A binder that pairs with the edge of a β-sheet faces a double problem: its backbone must satisfy a row of hydrogen bonds while its side chains accommodate the aromatic, aliphatic and charged groups nearby. A GCN5-related N-acetyltransferase from Burkholderiales presented such a site. All structures and binding effects described here were computed, and none was measured.

Target sequence: MNDHISDNGAEGQPLFQPIARIDCHFAGERAAGFRRALNVDPPNPGWRRAWVALAGKDRVIGHADLRAHPAPYMVHRCLLGVGVHREWRRSGLGQRLLDVAIEWAKADPQMEWIDLQVIASNGAAVSLYERAGFTETGLVRDCFRVDGRQVDYLSMTLPVRRA

Starting minibinder, 81 residues: MKKEKIDNTTMEVVKDSKGKPMVKAKIKGTFPDDEESEKKALKLLQKAIKALRKFAKKNKVKGPVVIELEGSGLFVLVIDD

This is the structural model for those sequences.
């Protein structure tokens, strides 16, 4: 599955999520770590579930993932990431990726909350999450410095129900 | 809902959390966590995608096709452009 999840994350750029870390994570040992996390069942530590969006034959155009919080005693919560290739952002793909991830979380017997972090000035992403029912839980001012500008990092959460 | 099986792939029209129809598929098999087995799984996935597009069109489902790779935490969302 190293077809190009990193391509989705390549040059994740200012004012939205740190997709660049995904590019670094799929070479050698990091790809192996990602694959191992996919084989861990919730609520065991280190689990991950991933949705990869494909267009045409094999072009990766977006992704979503849910993963365990690294801290103990948070097994009822998961962390969400969503990334959409720049050319596809106004196509509704972000919403589709978000929907399938939320649906999975709602079906999981132990999952009760989805948490996320997003660059506060990313109005499109914030609006997407708000329409899905996420509410703000905190703001870290000056979390990143990009092109000489302060970038604030917003935390949001969504309650989900078991199926 | 309509359901179909081809080889190790089951396909089904289901409703998403908003009540809209979508195609859900499950590819049965072993997906080891090494790169060689990943390449083989990708080839099987490509075959399944062709069948799933036909199934979605046959059943007039325009939403995404979501494929679960059974035994792993990886899902594939197939987008028609």
């Amino acid at each position: 599955m190293n077809d190009h999840i990193s391509d989705n994350g390549a040059e994740g750029q200012p004012l939205f999520q740190p997709i660049a870390r995904i590019d670094c994570h799929f070479a050698g040992e990091r790809a192996a770590g990602f694959r191992r996390a996919l084989n861990v069942d919730p609520p065991n530590p280190g689990w991950r579930r991933a949705w990869v969006a494909l267009a045409g034959k094999d072009r990766v155009i977006g992704h979503a993932d849910l993963r365990a919080h690294p801290a103990p005693y948070m097994v009822h919560r998961c962390l969400l990431g969503v990334g959409v290739h720049r050319e596809w952002r106004r196509s509704g793909l972000g919403q589709r990726l978000l929907d399938v991830a939320i649906e999975w979380a709602k079906a999981d017997p132990q999952m009760e909350w989805i948490d996320l972090q997003v660059i506060a000035s990313n109005g499109a992403a914030v609006s997407l999450y708000e329409r899905a029912g996420f509410t703000e839980t905190g703001l870290v001012r000056d979390c990143f410095r990009v092109d000489g500008r302060q970038v604030d990092y917003l935390s949001m959460t969504l309650p989900v129900r078991r199926a | 809902m309509k359901k179909e099986k081809i080889d190790n792939t089951t396909m089904e029209v289901v409703k998403d959390s908003k009540g809209k129809p979508m195609v859900k598929a499950k590819i049965k098999g072993t997906f080891p966590d090494d790169e060689e087995s990943e390449k083989k799984a990708l080839k099987l996935l490509q075959k399944a995608i062709k069948a799933l597009r036909k199934f979605a069109k046959k059943n007039k489902v325009k939403g995404p096709v979501v494929i679960e790779l059974e035994g792993s935490g990886l899902f594939v969302l197939v987008i028609d452009d």

The binder's fifth strand, Leu74 to Ile79, ran alongside target residues Ala50 to Leu54, and binder Glu38 formed a salt bridge with target Arg35. This was the initial working design.

The first step put leucine in place of Phe75 and tryptophan in place of Ile79, and predicted binding was weaker. Both strand residues kept their backbone hydrogen bonds, but Leu75 no longer reached target Trp104, and Trp79 traded target Trp88 for Gly92 and Arg96. Either change could have been responsible.

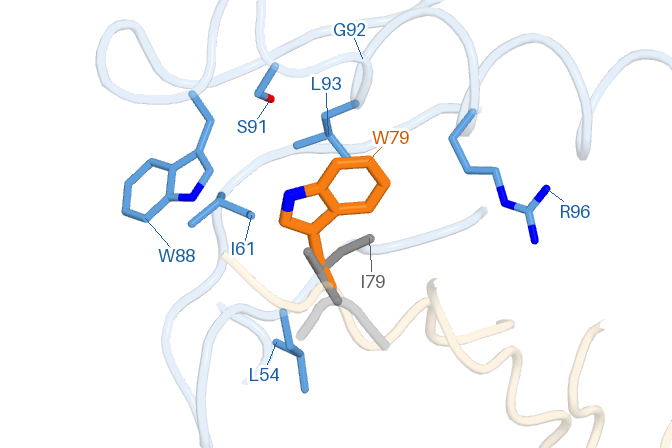
Tryptophan (orange) in place of Ile79 (gray), with target residues including Ile61, Trp88 and Leu93 in blue. Each close-up shows one of several predicted models, with close polar atoms joined by dashes; some don't hold up in repeat predictions, and the text doesn't count them.

Isoleucine in place of Pro32 made predicted affinity far higher. The loop proline had made no lasting target contact, whereas isoleucine lay against target Arg35 and hydrogen-bonded through its backbone to Asn39, which binder Phe31 now also touched. Removing the proline ring probably let the loop settle against this helix. The mutation was kept.

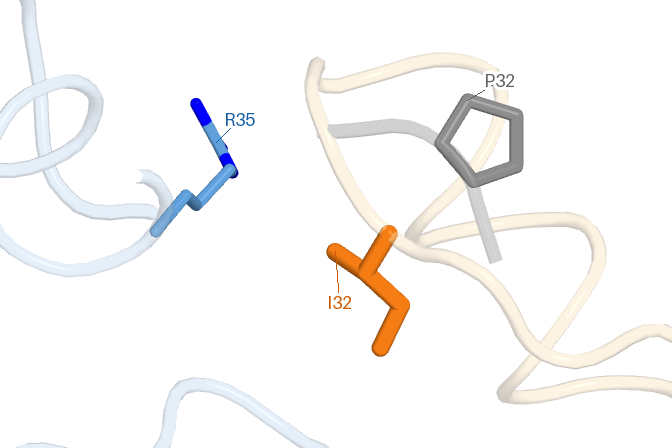
Isoleucine in place of Pro32, beside target Arg35.

With tyrosine in place of Asp81, the binder was far less likely to bind, by the model. The terminal aspartate had rested on target Trp88, but tyrosine found no steady partner. Contacts with target Asn39, Trp51 and Gly56 also disappeared, suggesting a disturbance well beyond the terminus.

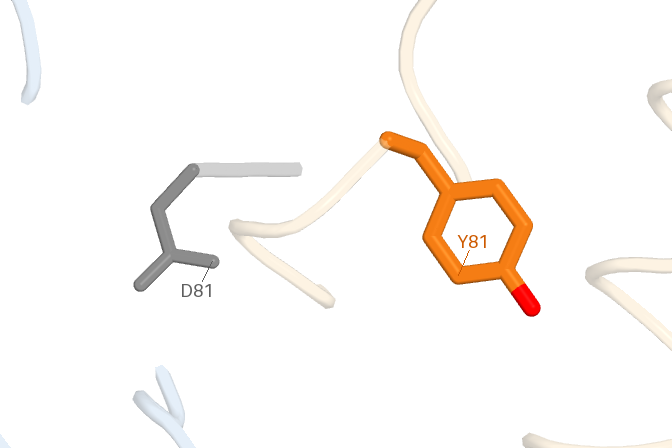
Tyrosine in place of Asp81, with the old binder overlaid on the new pose and no target residue near enough to draw.

Lysine in place of Leu77 was predicted to destabilize the complex severely. The leucine had sat mid-strand among target Trp51, Ala53 and Val100; with lysine, no reliable binding arrangement emerged. The cost of burying a charge in that nonpolar patch was a likely cause.

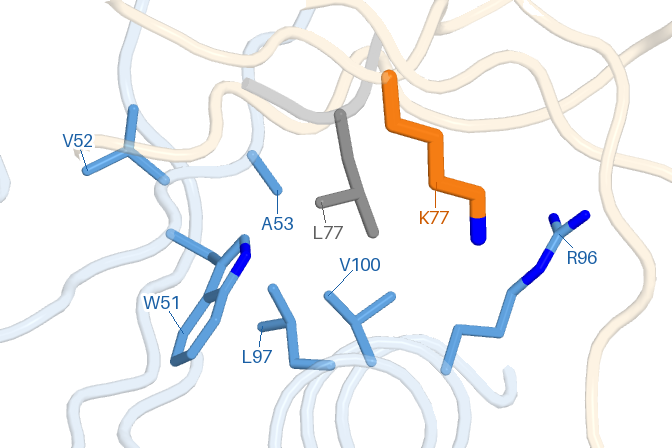
Lysine in place of Leu77, near target Trp51, Ala53 and Val100.

The next step combined lysine in place of Arg53 with tyrosine in place of Val66, and predicted binding improved. Valine, on the fourth strand, had only grazed target Val100; tyrosine packed against Val100 and Trp51 and hydrogen-bonded to the latter. Binder Lys53 lost arginine's hydrogen bond to the target Gly56 backbone. The ring's contacts offered a plausible explanation, though neither mutation was tested alone. Both entered the working design.

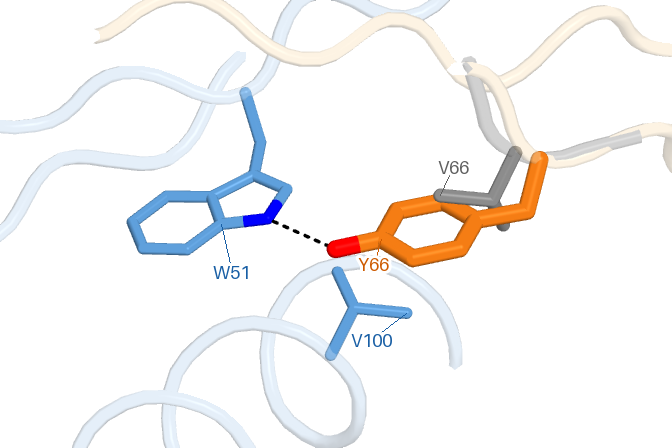
Tyrosine in place of Val66, with target Trp51 and Val100.

Valine in place of Ile79 left predicted binding essentially unchanged. The shorter side chain exchanged target Ile61 and Leu93 for Ala55, while contact with Trp88 and backbone pairing with Leu54 persisted. A smaller branched residue apparently sufficed, but isoleucine stayed.

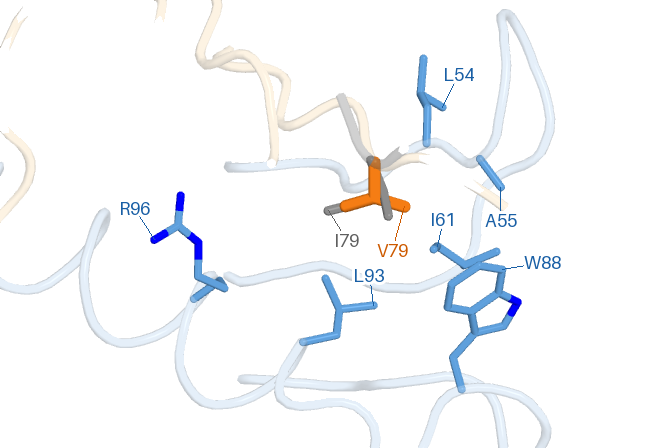
Valine in place of Ile79, among target Ala55, Ile61, Trp88 and Leu93.

Predicted affinity was lower with glutamate in place of Ile32. Isoleucine's packing against target Arg35 and its backbone bond to Asn39 gave way to a glancing contact with Asn39. Binder Asp33 and Glu38 gained packing against Arg35 without making up the difference. Position 32 seemed to benefit more from nonpolar surface than from a charge opposite to the arginine's.

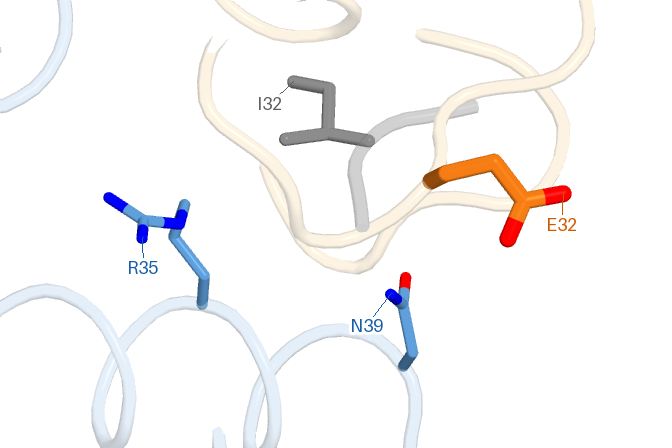
Glutamate in place of Ile32, with target Arg35 and Asn39.

Glutamine in place of Pro64, together with tyrosine in place of Gly73, greatly reduced predicted binding. Gln64 lost proline's contact with target Arg96. Tyr73 reached target Leu38, Arg49 and Asp41, but forfeited glycine's backbone hydrogen bonds to Leu38 and Ala50. The loop entering the strand may have needed glycine's conformational freedom, although the two mutations were not separated.

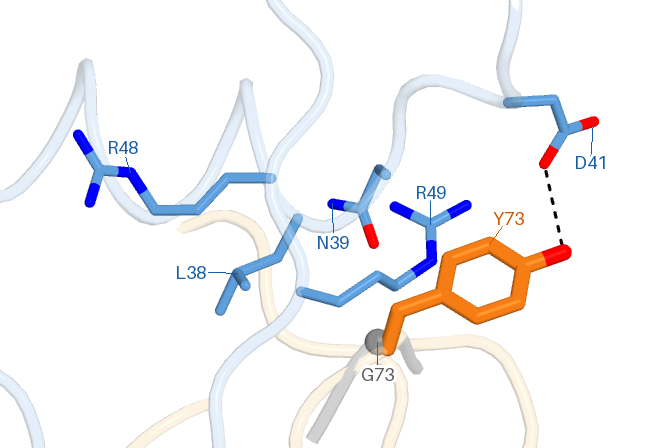
Tyrosine in place of Gly73, near target Leu38, Asp41 and Arg49.

Tyrosine in place of Phe75 made no appreciable difference to predicted affinity. The ring still lay against target Trp51 and Trp104 and added a hydrogen bond to Trp104, which perhaps only repaid the cost of taking the hydroxyl out of water. Phenylalanine was retained.

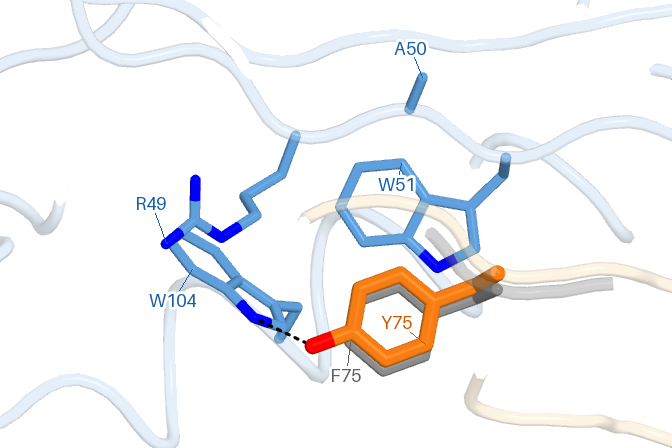
Tyrosine in place of Phe75, beside target Trp51 and Trp104.

With leucine in place of Asp81, predicted binding was about the same. In this working design the aspartate merely brushed target Gly56, so little was apparently lost when leucine found no partner. Binder Gln46 gained contact with target Lys57, but the mutation was not kept.

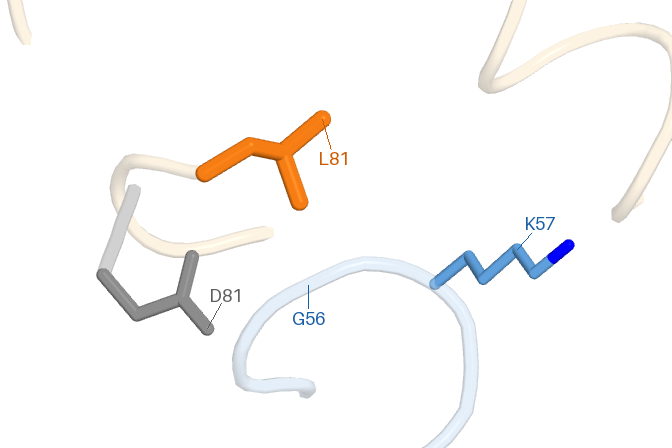
Leucine in place of Asp81, near target Gly56 and Lys57, with the old binder overlaid on the new pose.

Lysine in place of Phe31 was predicted to stabilize the complex. Where the loop's phenyl ring had leaned on target Asn39, lysine formed a hydrogen bond, plausibly a better match for a polar amide. Backbone pairing also shifted: binder Ile79 gained a bond to target Gly56, while binder Gly73 lost its bond to target Leu38. The lysine was carried forward.

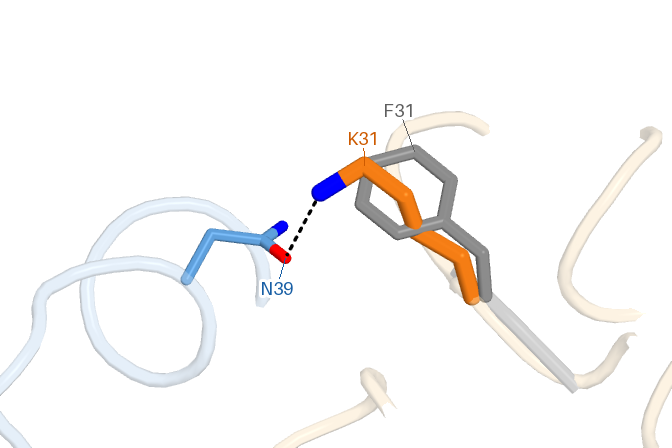
Lysine in place of Phe31, with target Asn39.

Asparagine in place of Leu42 left the binder about as likely to bind, by the model. This helix position lost its packing against target Ile22, suggesting that the contact contributed little. The working design kept leucine.

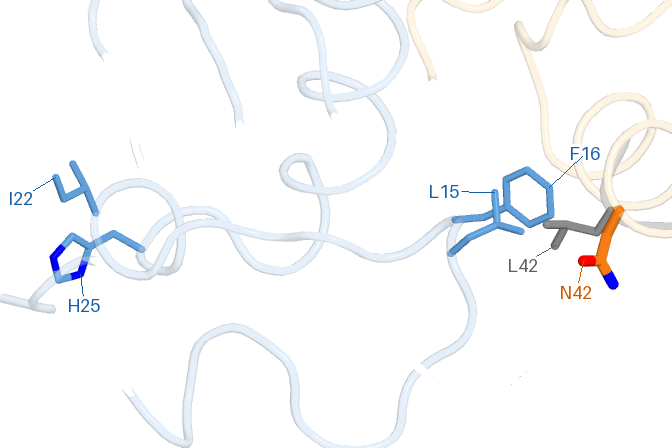
Asparagine in place of Leu42, near target Phe16, Ile22 and His25.

Glycine in place of Lys18 and aspartate in place of Glu35 together left predicted affinity level. The loop lysine's faint contact with target Asp99 vanished, while helix position 35 went from grazing target Arg35 to forming a salt bridge with it. The effects were presumably small or offsetting, and neither mutation was adopted.

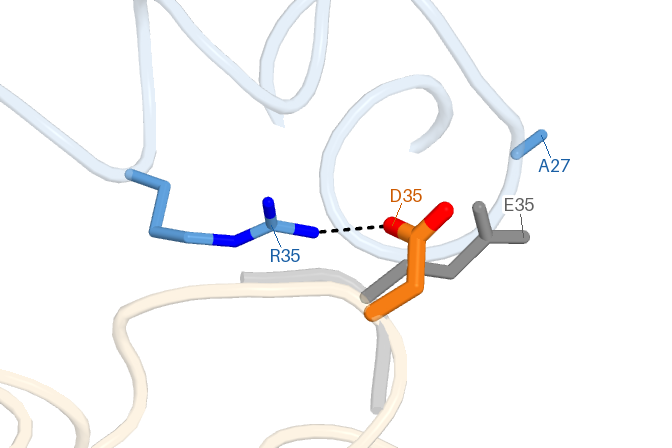
Aspartate in place of Glu35, with target Ala27 and Arg35.

Predicted binding was much weaker with histidine in place of Ile32 and glutamate in place of Gly73. The original residues had engaged target Arg35, Asn39 and Ala50, but the variant could not be placed on the target with confidence. Both positions had figured in earlier losses, and either might have caused this one.

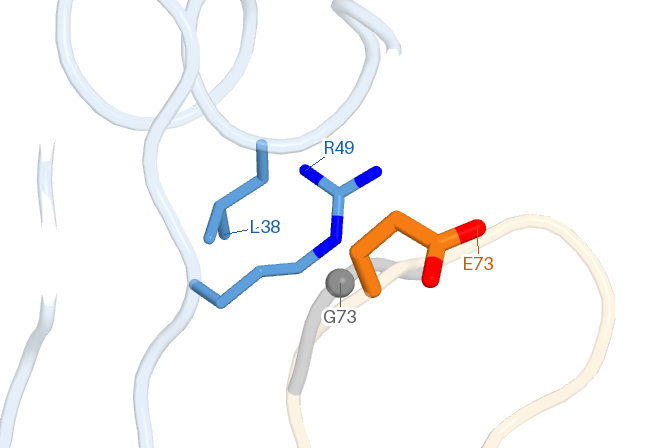
Glutamate in place of Gly73, near target Leu38 and Arg49.

A step with lysine in place of Glu38 and serine in place of Asp81 scarcely altered predicted binding. Their respective salt bridges to target Arg35 and Arg59 were lost. However, binder Lys38 hydrogen-bonded to the target Asp23 backbone, and binder Glu35 took over the bridge to Arg35, possibly compensating. The working design stood.

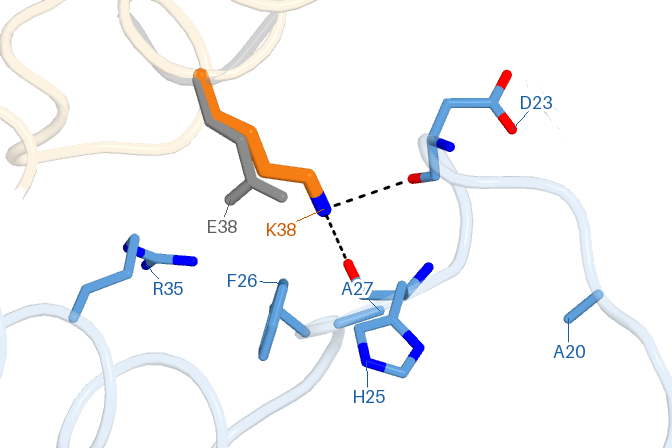
Lysine in place of Glu38, near target Asp23, His25 and Arg35.

Serine in place of Val76 lowered predicted affinity sharply. Valine had packed against target Leu54; serine instead hydrogen-bonded to the target Val52 backbone. That polar bond seemed a poor exchange for nonpolar cover over the paired strands.

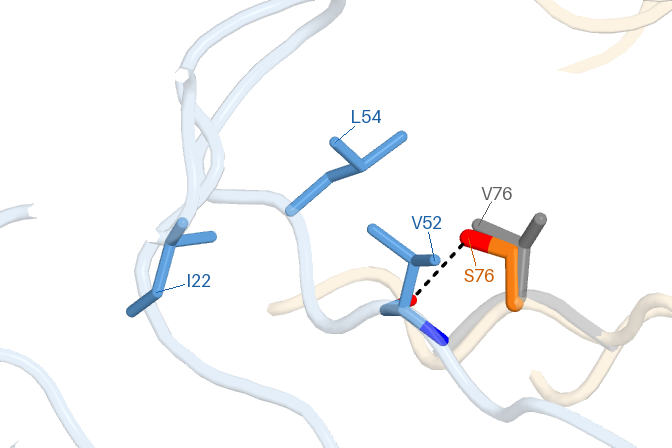
Serine in place of Val76, with target Ile22, Val52 and Leu54.

Methionine in place of Val76 left predicted binding about unchanged. It preserved the contact with target Leu54 and extended to Val52, suggesting that nonpolar character mattered more here than exact shape. Valine remained.

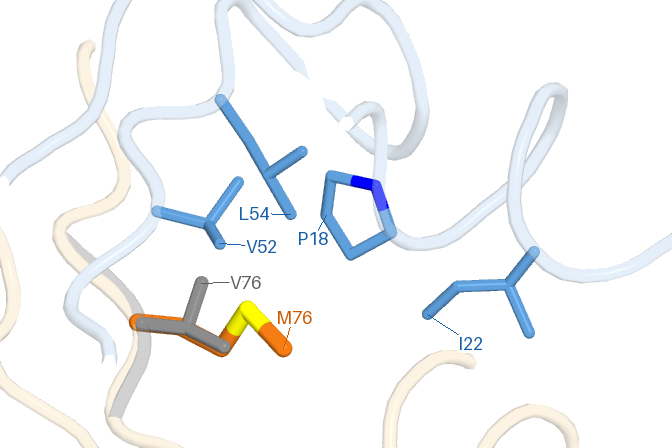
Methionine in place of Val76, with target Pro18, Ile22, Val52 and Leu54.

The best design overall carried Lys31, Ile32, Lys53 and Tyr66. Its predicted binding was far stronger than that of the start, and its interface was modelled with confidence.

Final sequence: MKKEKIDNTTMEVVKDSKGKPMVKAKIKGTKIDDEESEKKALKLLQKAIKALKKFAKKNKVKGPVYIELEGSGLFVLVIDD

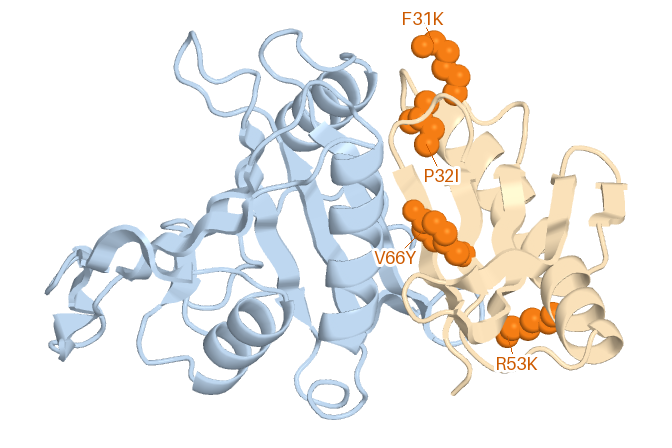
The final complex, with the target pale blue, the binder pale orange and side chains that differ from the start as orange spheres.

For this target, the predictions favored a binder strand whose backbone paired with target Ala50, Val52, Leu54 and Gly56 and whose side chains were largely nonpolar. On the binder, that meant an aromatic ring at 75 for the target's tryptophans, valine or methionine at 76, leucine at 77, and isoleucine or valine at 79. Glycine at 73 and tyrosine at 66 also appeared favorable, though only paired mutations tested them. A second anchor, on the target helix bearing Arg35 and Asn39, was best served by binder Ile32 and a hydrogen-bonding Lys31.

The predictions argued against charge at binder position 77, serine at 76, proline or glutamate at 32, and tyrosine at the otherwise tolerant position 81. Peripheral salt bridges could be rearranged with little change in predicted affinity.